Mutating a nanobody against cytochrome c oxidase assembly factor 6

The target is cytochrome c oxidase assembly factor 6 from Dothideomycetes, or possibly one domain of it: MGWLPAWGSTSEPERPSSTSDTANSDDYRPPGRQTRARCWDSRDVFNECLNRNNILDAIKDKDAADKACRKESDLFEKNCASSWVTYFKQRRVAEYEKEQMLKKQEAQTLASR

The starting binder is a 126-residue nanobody: QVQLVESGGGSVQAGGSLRLSCAASGNTSSIYVVGWFRQAPGKEREGVAALLRTLNLKYYADSVKGRFTVSLDNAKNTVYLQMNSLKPEDTALYYCAADVRRGVLGLLRVDGYDYWGQGTQVTVSA

In silico complex, binder last:
Amino acid sequence: MGWLPAWGSTSEPERPSSTSDTANSDDYRPPGRQTRARCWDSRDVFNECLNRNNILDAIKDKDAADKACRKESDLFEKNCASSWVTYFKQRRVAEYEKEQMLKKQEAQTLASR
Amino acid sequence: QVQLVESGGGSVQAGGSLRLSCAASGNTSSIYVVGWFRQAPGKEREGVAALLRTLNLKYYADSVKGRFTVSLDNAKNTVYLQMNSLKPEDTALYYCAADVRRGVLGLLRVDGYDYWGQGTQVTVSA
């Protein structure tokens, strides 16, 4: 079937078929197509580089982040829309600050008992 | 619920090669990172290599860079560790491990992994 775009018709792996293609639940790899998993995973890679270099806020400390984590930053920007890159950088700071506040509250609660 | 089974261990002379396999079963779609670790007698378990599946990114301990290669066969749910130019100090029990949590990468850190295999012995004689 030369024209068939991929009815990778095999609904379950008994395949015969000819068909195709394609296509499966693990097809998170089609070339040239952005996925949420690639965006989220490239975020985690960038954040881990920031952790290794003791950088919390990649927006405020952009020059330091770019020097230490250039490859990871490029990967993050390649796999996520720019608005999501900005959102996740801001979210990292917010989640860290929330975590520190909760640790302080928990320590104060235990000390007052 | 992920099970990991290592295989391919054995004895080899220094300079030789071995390929370890880590076959995953159960909820394998949840696996985010696969790591290889080793523990020599009298030493703590240490990270050797890690593979982040979606981006096919690979990480290695400095002691094995250039000699070891991690790779993935998605169709078989199996991760390989190709070990070349083996040295007696590579002698250890080798484990594979799976990280199923997103948001924090454990990579070569032992505490970053949720599921562990039972290990396969690698012995390198001088």

The site is a helical surface of the target. It includes the acidic D41, D44, E48 and E72, the basic R38, R52 and K71, the hydrophobic W40, V45 and L75, and the polar S42 and N79. Numbering runs sequentially along each chain, not by an antibody scheme. All structures and binding effects here are computed, not measured, and may be mistaken. Each variant is compared with the parent, the best design up to that point.

T54W+R102W+L105K makes the starting nanobody less likely to bind, by the model. It puts bulky indole rings into CDR2 and CDR3 and swaps a CDR3 leucine for a charged lysine. Neither design has a reliable placement on the target, so contacts cannot explain the difference. The parent stays.

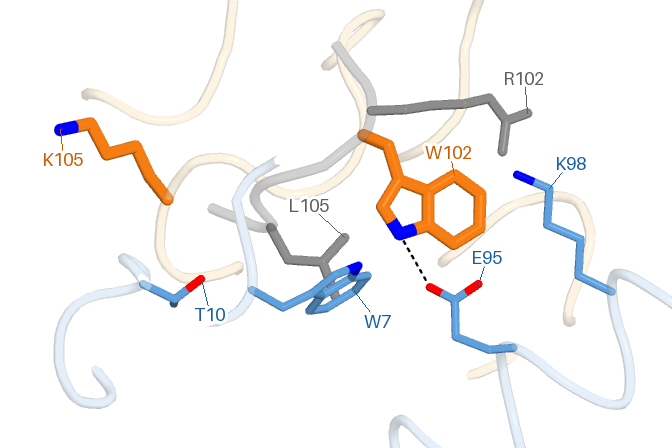
R102W and L105K near target W7, T10, E95 and K98, with the old binder laid onto the new pose; in close-ups, old side chains are gray, new ones orange and target residues blue. Here and below, any dashes link polar atoms that lie close in one sampled model; a bond that most other predictions lack is treated as absent in the text.

With T54S+L55I+D99T, the model finds binding more likely, and a defined pose appears. In CDR2, S54 forms a hydrogen bond to target D41, while I55 rests against target R38 and S42. Serine keeps threonine's hydroxyl without its methyl group, which may ease the approach to the carboxylate. T99 in CDR3 makes no lasting contact, though shedding a negative charge could help near an acidic surface. The credit is shared, and this variant becomes the parent.

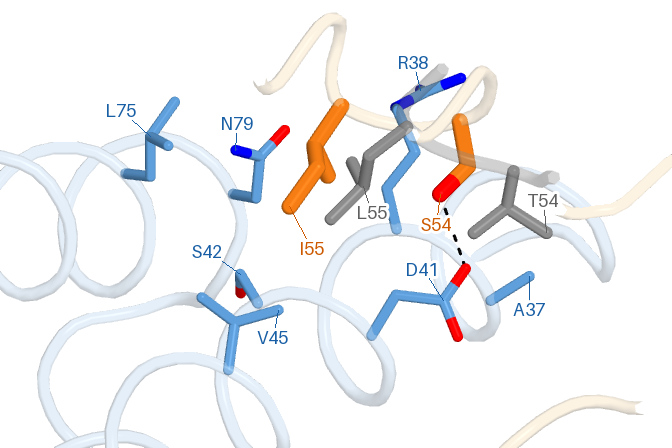
L55I and T54S with target R38, D41, S42 and V45.

L52I+L105A+G112L raises the predicted likelihood of binding again. In CDR2, L52 lay against target D41, whereas I52 only grazes D41 and V45. In CDR3, the smaller A105 keeps the leucine's contact with target E48 but gives up D44, and position 112 stays clear of the target. Elsewhere, binder S54 gains contact with target R38, and binder K58 loses a backbone hydrogen bond to target K71. Less hydrocarbon against carboxylates may help, but the contacts offer no clear explanation. All three mutations carry forward.

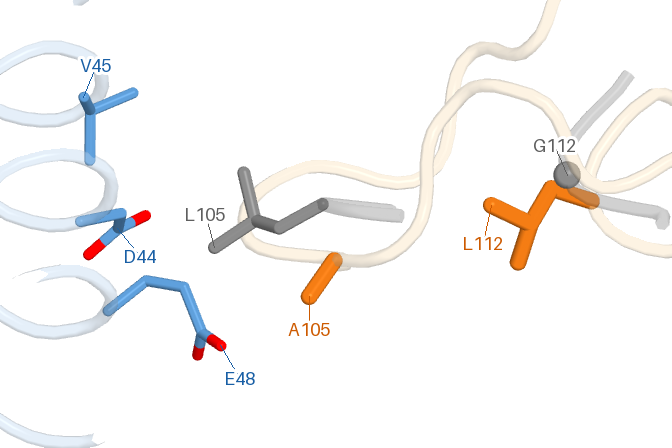
L105A and G112L, with target D44, V45 and E48.

S29R+S54N+I55T is far less likely to bind, by the model, and has no dependable pose. S29 in CDR1 had no stable contact to lose, so suspicion falls on CDR2. Asparagine would place its polar group farther out than the serine hydroxyl that bonds to target D41. Threonine keeps isoleucine's branching but offers less nonpolar surface to target R38 and S42. The parent is kept.

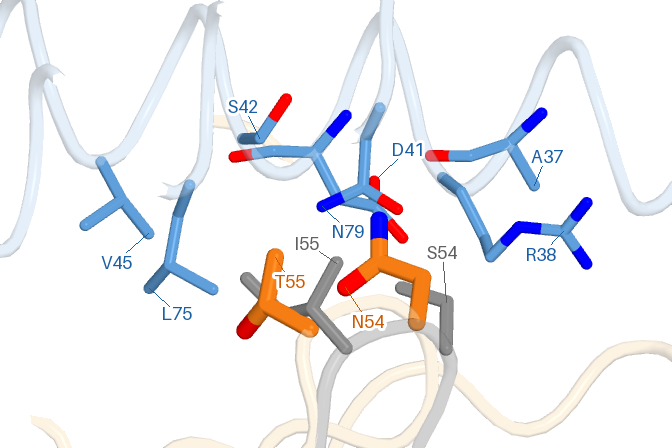
I55T and S54N laid onto the parent's pose, near target R38, D41 and S42.

Predicted binding becomes much less likely with I55L+Y59S+R102G, which the model cannot place with confidence. Glycine removes the salt bridge from binder R102 to target D41 and probably loosens CDR3. Leucine restores the starting residue at 55, changing the shape that meets target R38 and S42, while serine replaces a CDR2 tyrosine that only brushed target V45. The lost charge pair is a plausible cause, though not an isolated one. None is retained.

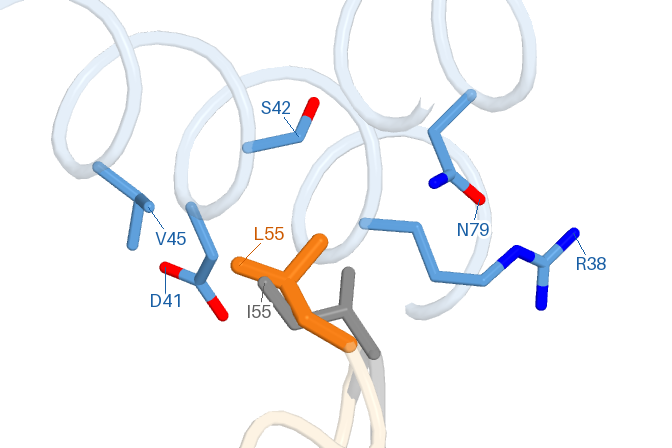
I55L laid onto the parent's pose, near target R38, D41, S42 and V45.

For S30R+Y32K+R102E, the model gives a far lower chance of binding, in a shifted pose. In CDR1, position 30 remains out of contact, and K32 merely skims target A37 where the tyrosine ring lay against D41. E102 trades the salt bridge to target D41 for a faint touch on W40, and its reversed charge is probably repelled by the nearby acids. Binder I52 and I55 gain contact with target D41 and L75, respectively, without making up the loss. The parent stands.

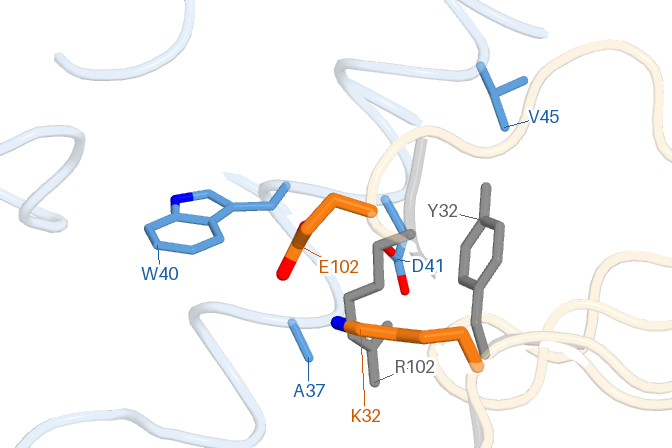
R102E and Y32K with target A37, W40, D41 and V45.

S29T+Y32W+I55T also leaves binding much less likely in the prediction, with no settled pose. Tryptophan is aromatic like tyrosine, but may be too large for the place beside target D41. I55T has now appeared with different companions and a similar result, suggesting that a polar group is unwelcome where isoleucine meets target R38 and S42. This variant is dropped.

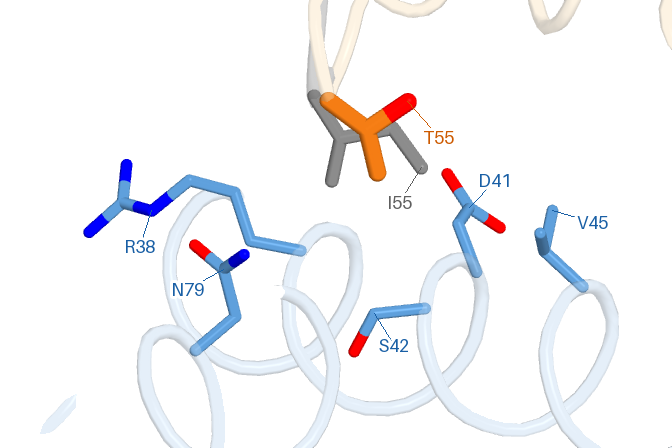
I55T laid onto the parent's pose, near target R38, D41, S42 and V45.

The model rates S30Q+L57W+R102W less likely to bind. Q30 stays off the target. In CDR2, W57 keeps the leucine's contacts with target V45, K71 and L75 and adds E72, while W102 leans on target W40 instead of pairing with D41. As the pose shifts, binder V104 gains target D44 and V45, and binder S54 loses target R38. The added packing apparently cannot replace the salt bridge, or the larger rings fit poorly. The parent is unchanged.

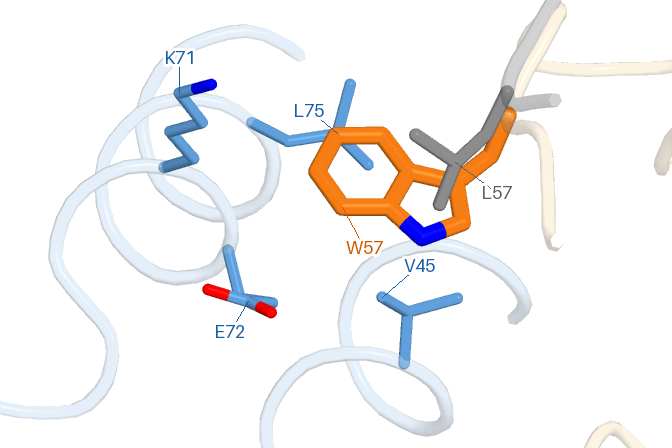
L57W with target V45, K71, E72 and L75.

S29E+I55H+R102K sharply lowers the modelled likelihood of binding, and no trustworthy pose remains. Lysine preserves the charge at 102 but lacks arginine's flat guanidinium, which can form paired hydrogen bonds with a carboxylate such as target D41. Histidine brings a polar ring to isoleucine's place against target R38 and S42, and E29 adds negative charge. Any of these could be responsible, and all are discarded.

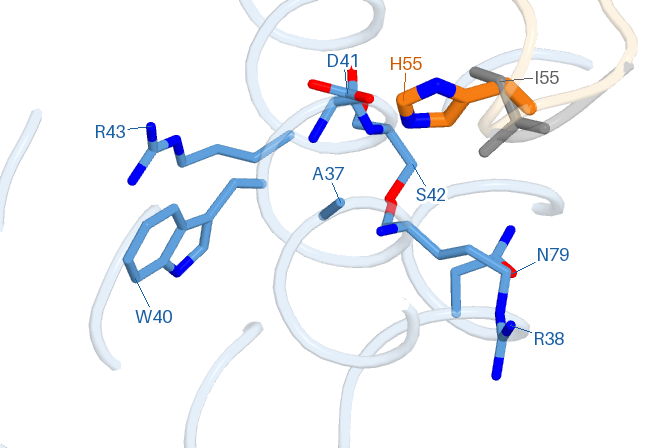
I55H laid onto the parent's pose, near target R38, D41, S42 and N79.

Y32L+S54Y+Y59R is predicted to be far less likely to bind, and its placement is uncertain. Leucine removes the ring that lay against target D41. Tyrosine at 54 has a hydroxyl, but carries it on a large ring that probably cannot fit where serine meets target R38 and D41. Arginine at 59 puts a charge where there was a light touch on hydrophobic target V45. The parent remains.

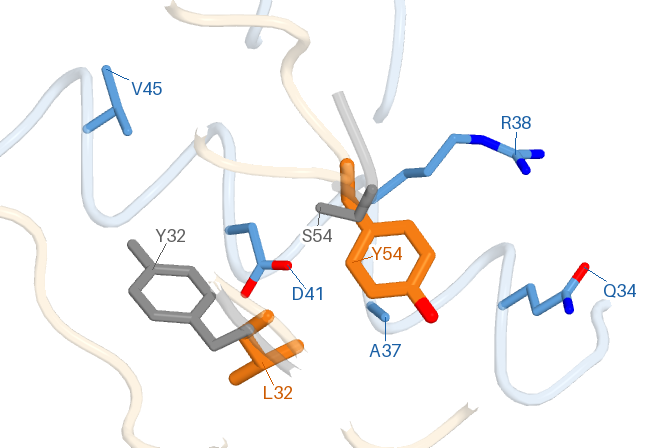
S54Y and Y32L laid onto the parent's pose, near target A37, R38 and D41.

Binding is much less likely with I55Y+L57W+A105R, according to the model, which finds no convincing pose. Each mutation enlarges a contacting side chain: 55 faced target R38 and S42, 57 faced V45, K71 and L75, and 105 faced E48. Arginine might in principle pair with that glutamate, but crowding is a reasonable guess for the combination. Nothing carries forward.

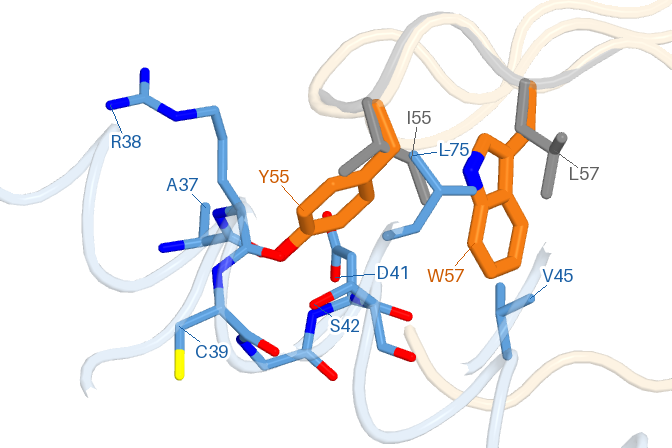
I55Y and L57W laid onto the parent's pose, near target R38, S42, V45 and L75.

S29D+L57F+R102P reduces the computed chance of binding. D29 now brushes target R33, and F57 adds target E72 to the leucine's contacts. P102 cannot form the salt bridge to target D41 and only grazes R36. In the shifted pose, binder Y32 hydrogen-bonds to target D41, the K58 backbone bonds to target K71, and I55 reaches target L75, while S54 loses target R38. Again, new contacts do not rescue a variant that lacks R102, so the parent is retained.

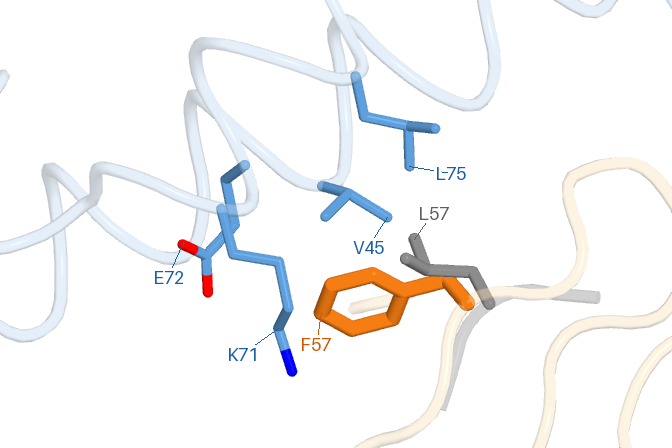
L57F with target V45, K71, E72 and L75, with the old binder laid onto the new pose.

Y32F+K58A+G103I is more likely to bind, by the model. F32 lies against target D41 as tyrosine did, so the hydroxyl seems dispensable. A58 lightly touches target K71, where the lysine had no stable contact, and I103 loses glycine's slight contact with target D44. The more telling changes come as the pose shifts: binder R102 now forms salt bridges with target D44 as well as D41, and Y59 hydrogen-bonds to target E72. Binder I55 exchanges target S42 for V45, and S54 loses target R38.

Removing a positive charge near target K71, or stiffening CDR3 beside R102, could favor this arrangement, but neither effect is isolated. This variant becomes the parent.

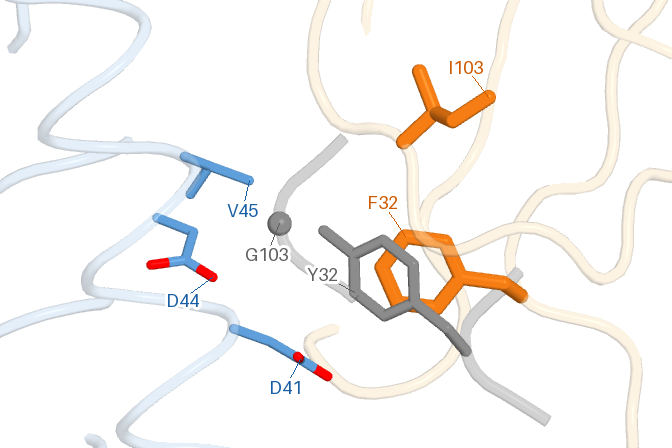
Y32F and G103I with target D41, D44 and V45.

F32Y+S54T+A105L makes predicted binding far less likely and leaves the pose unresolved. All three restore starting residues, at positions facing target D41 (32 and 54) and E48 (105). Y32 and L105 were compatible with a defined pose in earlier parents, whereas T54 has never had one. Threonine's extra methyl may therefore obstruct the hydrogen bond to D41, although the background has changed too. The reversions are rejected.

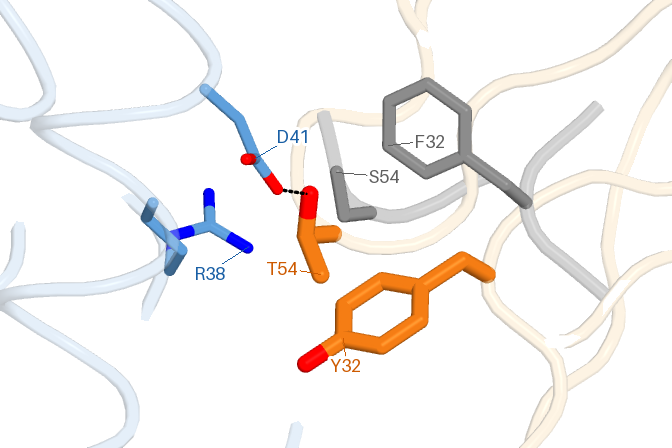
S54T and F32Y with target R38 and D41.

With F32P+I55G+A105G, the model considers binding much less likely and cannot settle on a pose. These mutations strip away the ring against target D41, the branched chain against R38, D41 and V45, and the methyl against E48. Proline and glycine may also alter the loop backbones. The parent holds.

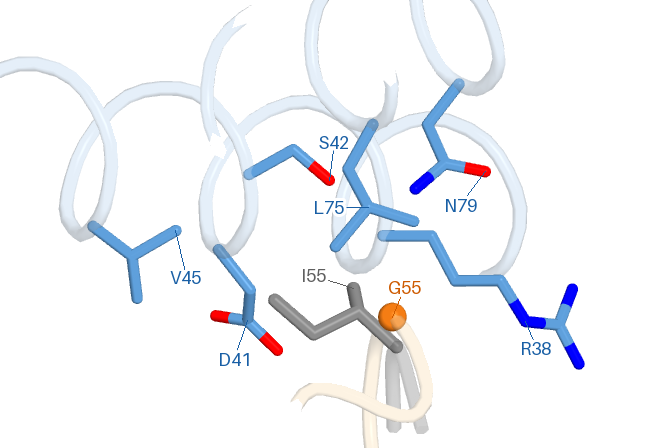
I55G laid onto the parent's pose, near target R38, D41, S42 and V45.

F32H+V33T+L57S is far less likely to bind in the model's assessment. H32 keeps the contact with target D41 and adds a hydrogen bond, while position 33 stays out of contact. S57, however, only skims target L75, where leucine covered V45, K71 and L75. In the shifted pose, binder I52 gains target D41 and V45, and I55 regains target S42. Binder Y59 loses its bond to target E72, and V104 leaves target D44 and V45. Losing the leucine's hydrophobic cover plausibly outweighs the gains, and the parent stays.

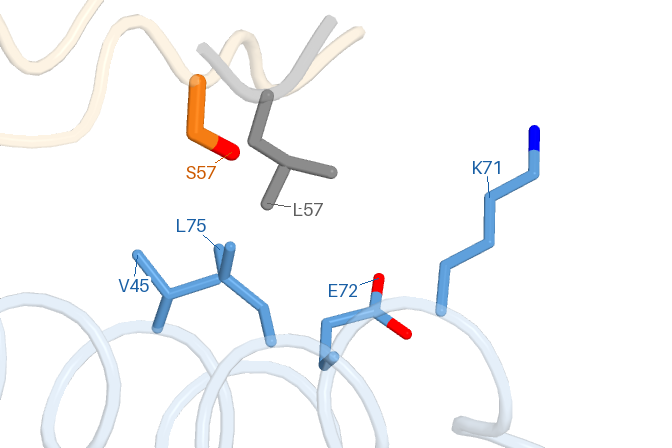
L57S with target V45, K71, E72 and L75.

The best design overall is the Y32F+K58A+G103I variant, which also inherits T54S+L55I+D99T and L52I+L105A+G112L. By the model it is far more likely to bind than the starting nanobody, although confidence in its interface is only moderate.

Its sequence is: QVQLVESGGGSVQAGGSLRLSCAASGNTSSIFVVGWFRQAPGKEREGVAALIRSINLAYYADSVKGRFTVSLDNAKNTVYLQMNSLKPEDTALYYCAATVRRIVAGLLRVDLYDYWGQGTQVTVSA

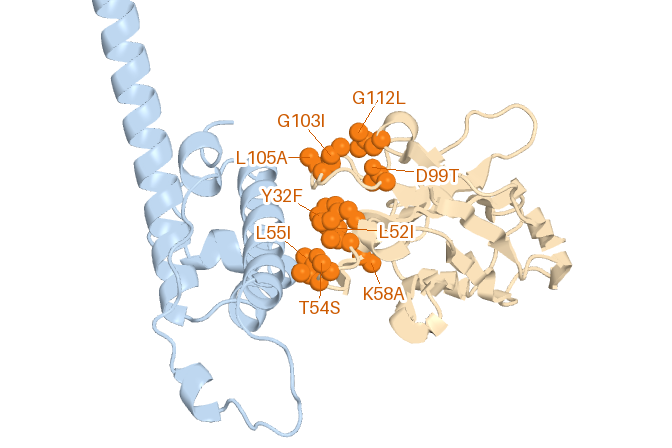
The final complex, with the target pale blue, the binder pale orange and side chains that differ from the start shown as orange spheres.

On this target, the predictions favor a binder that surrounds D41 and covers the neighboring hydrophobic patch. Target D41 takes a small hydroxyl from binder S54, a ring from F32 and a salt bridge from R102, which also pairs with target D44. Medium-sized aliphatic side chains suit the patch, with binder I55 against target R38, D41 and V45, and L57 against V45, K71 and L75. Binder Y59 supplies a hydrogen bond to target E72, V104 lies across target D44, V45 and E48, and a small alanine at 105 suffices against E48.

Because the mutations came in groups, these preferences are inferences. The predictions argue against replacing binder R102, even with lysine, against anything larger than serine at 54, and against exchanging I55 or L57 for polar, tiny or aromatic residues. Extra contacts do not make a better design by themselves, and the model favors keeping this charge pairing and close aliphatic fit together.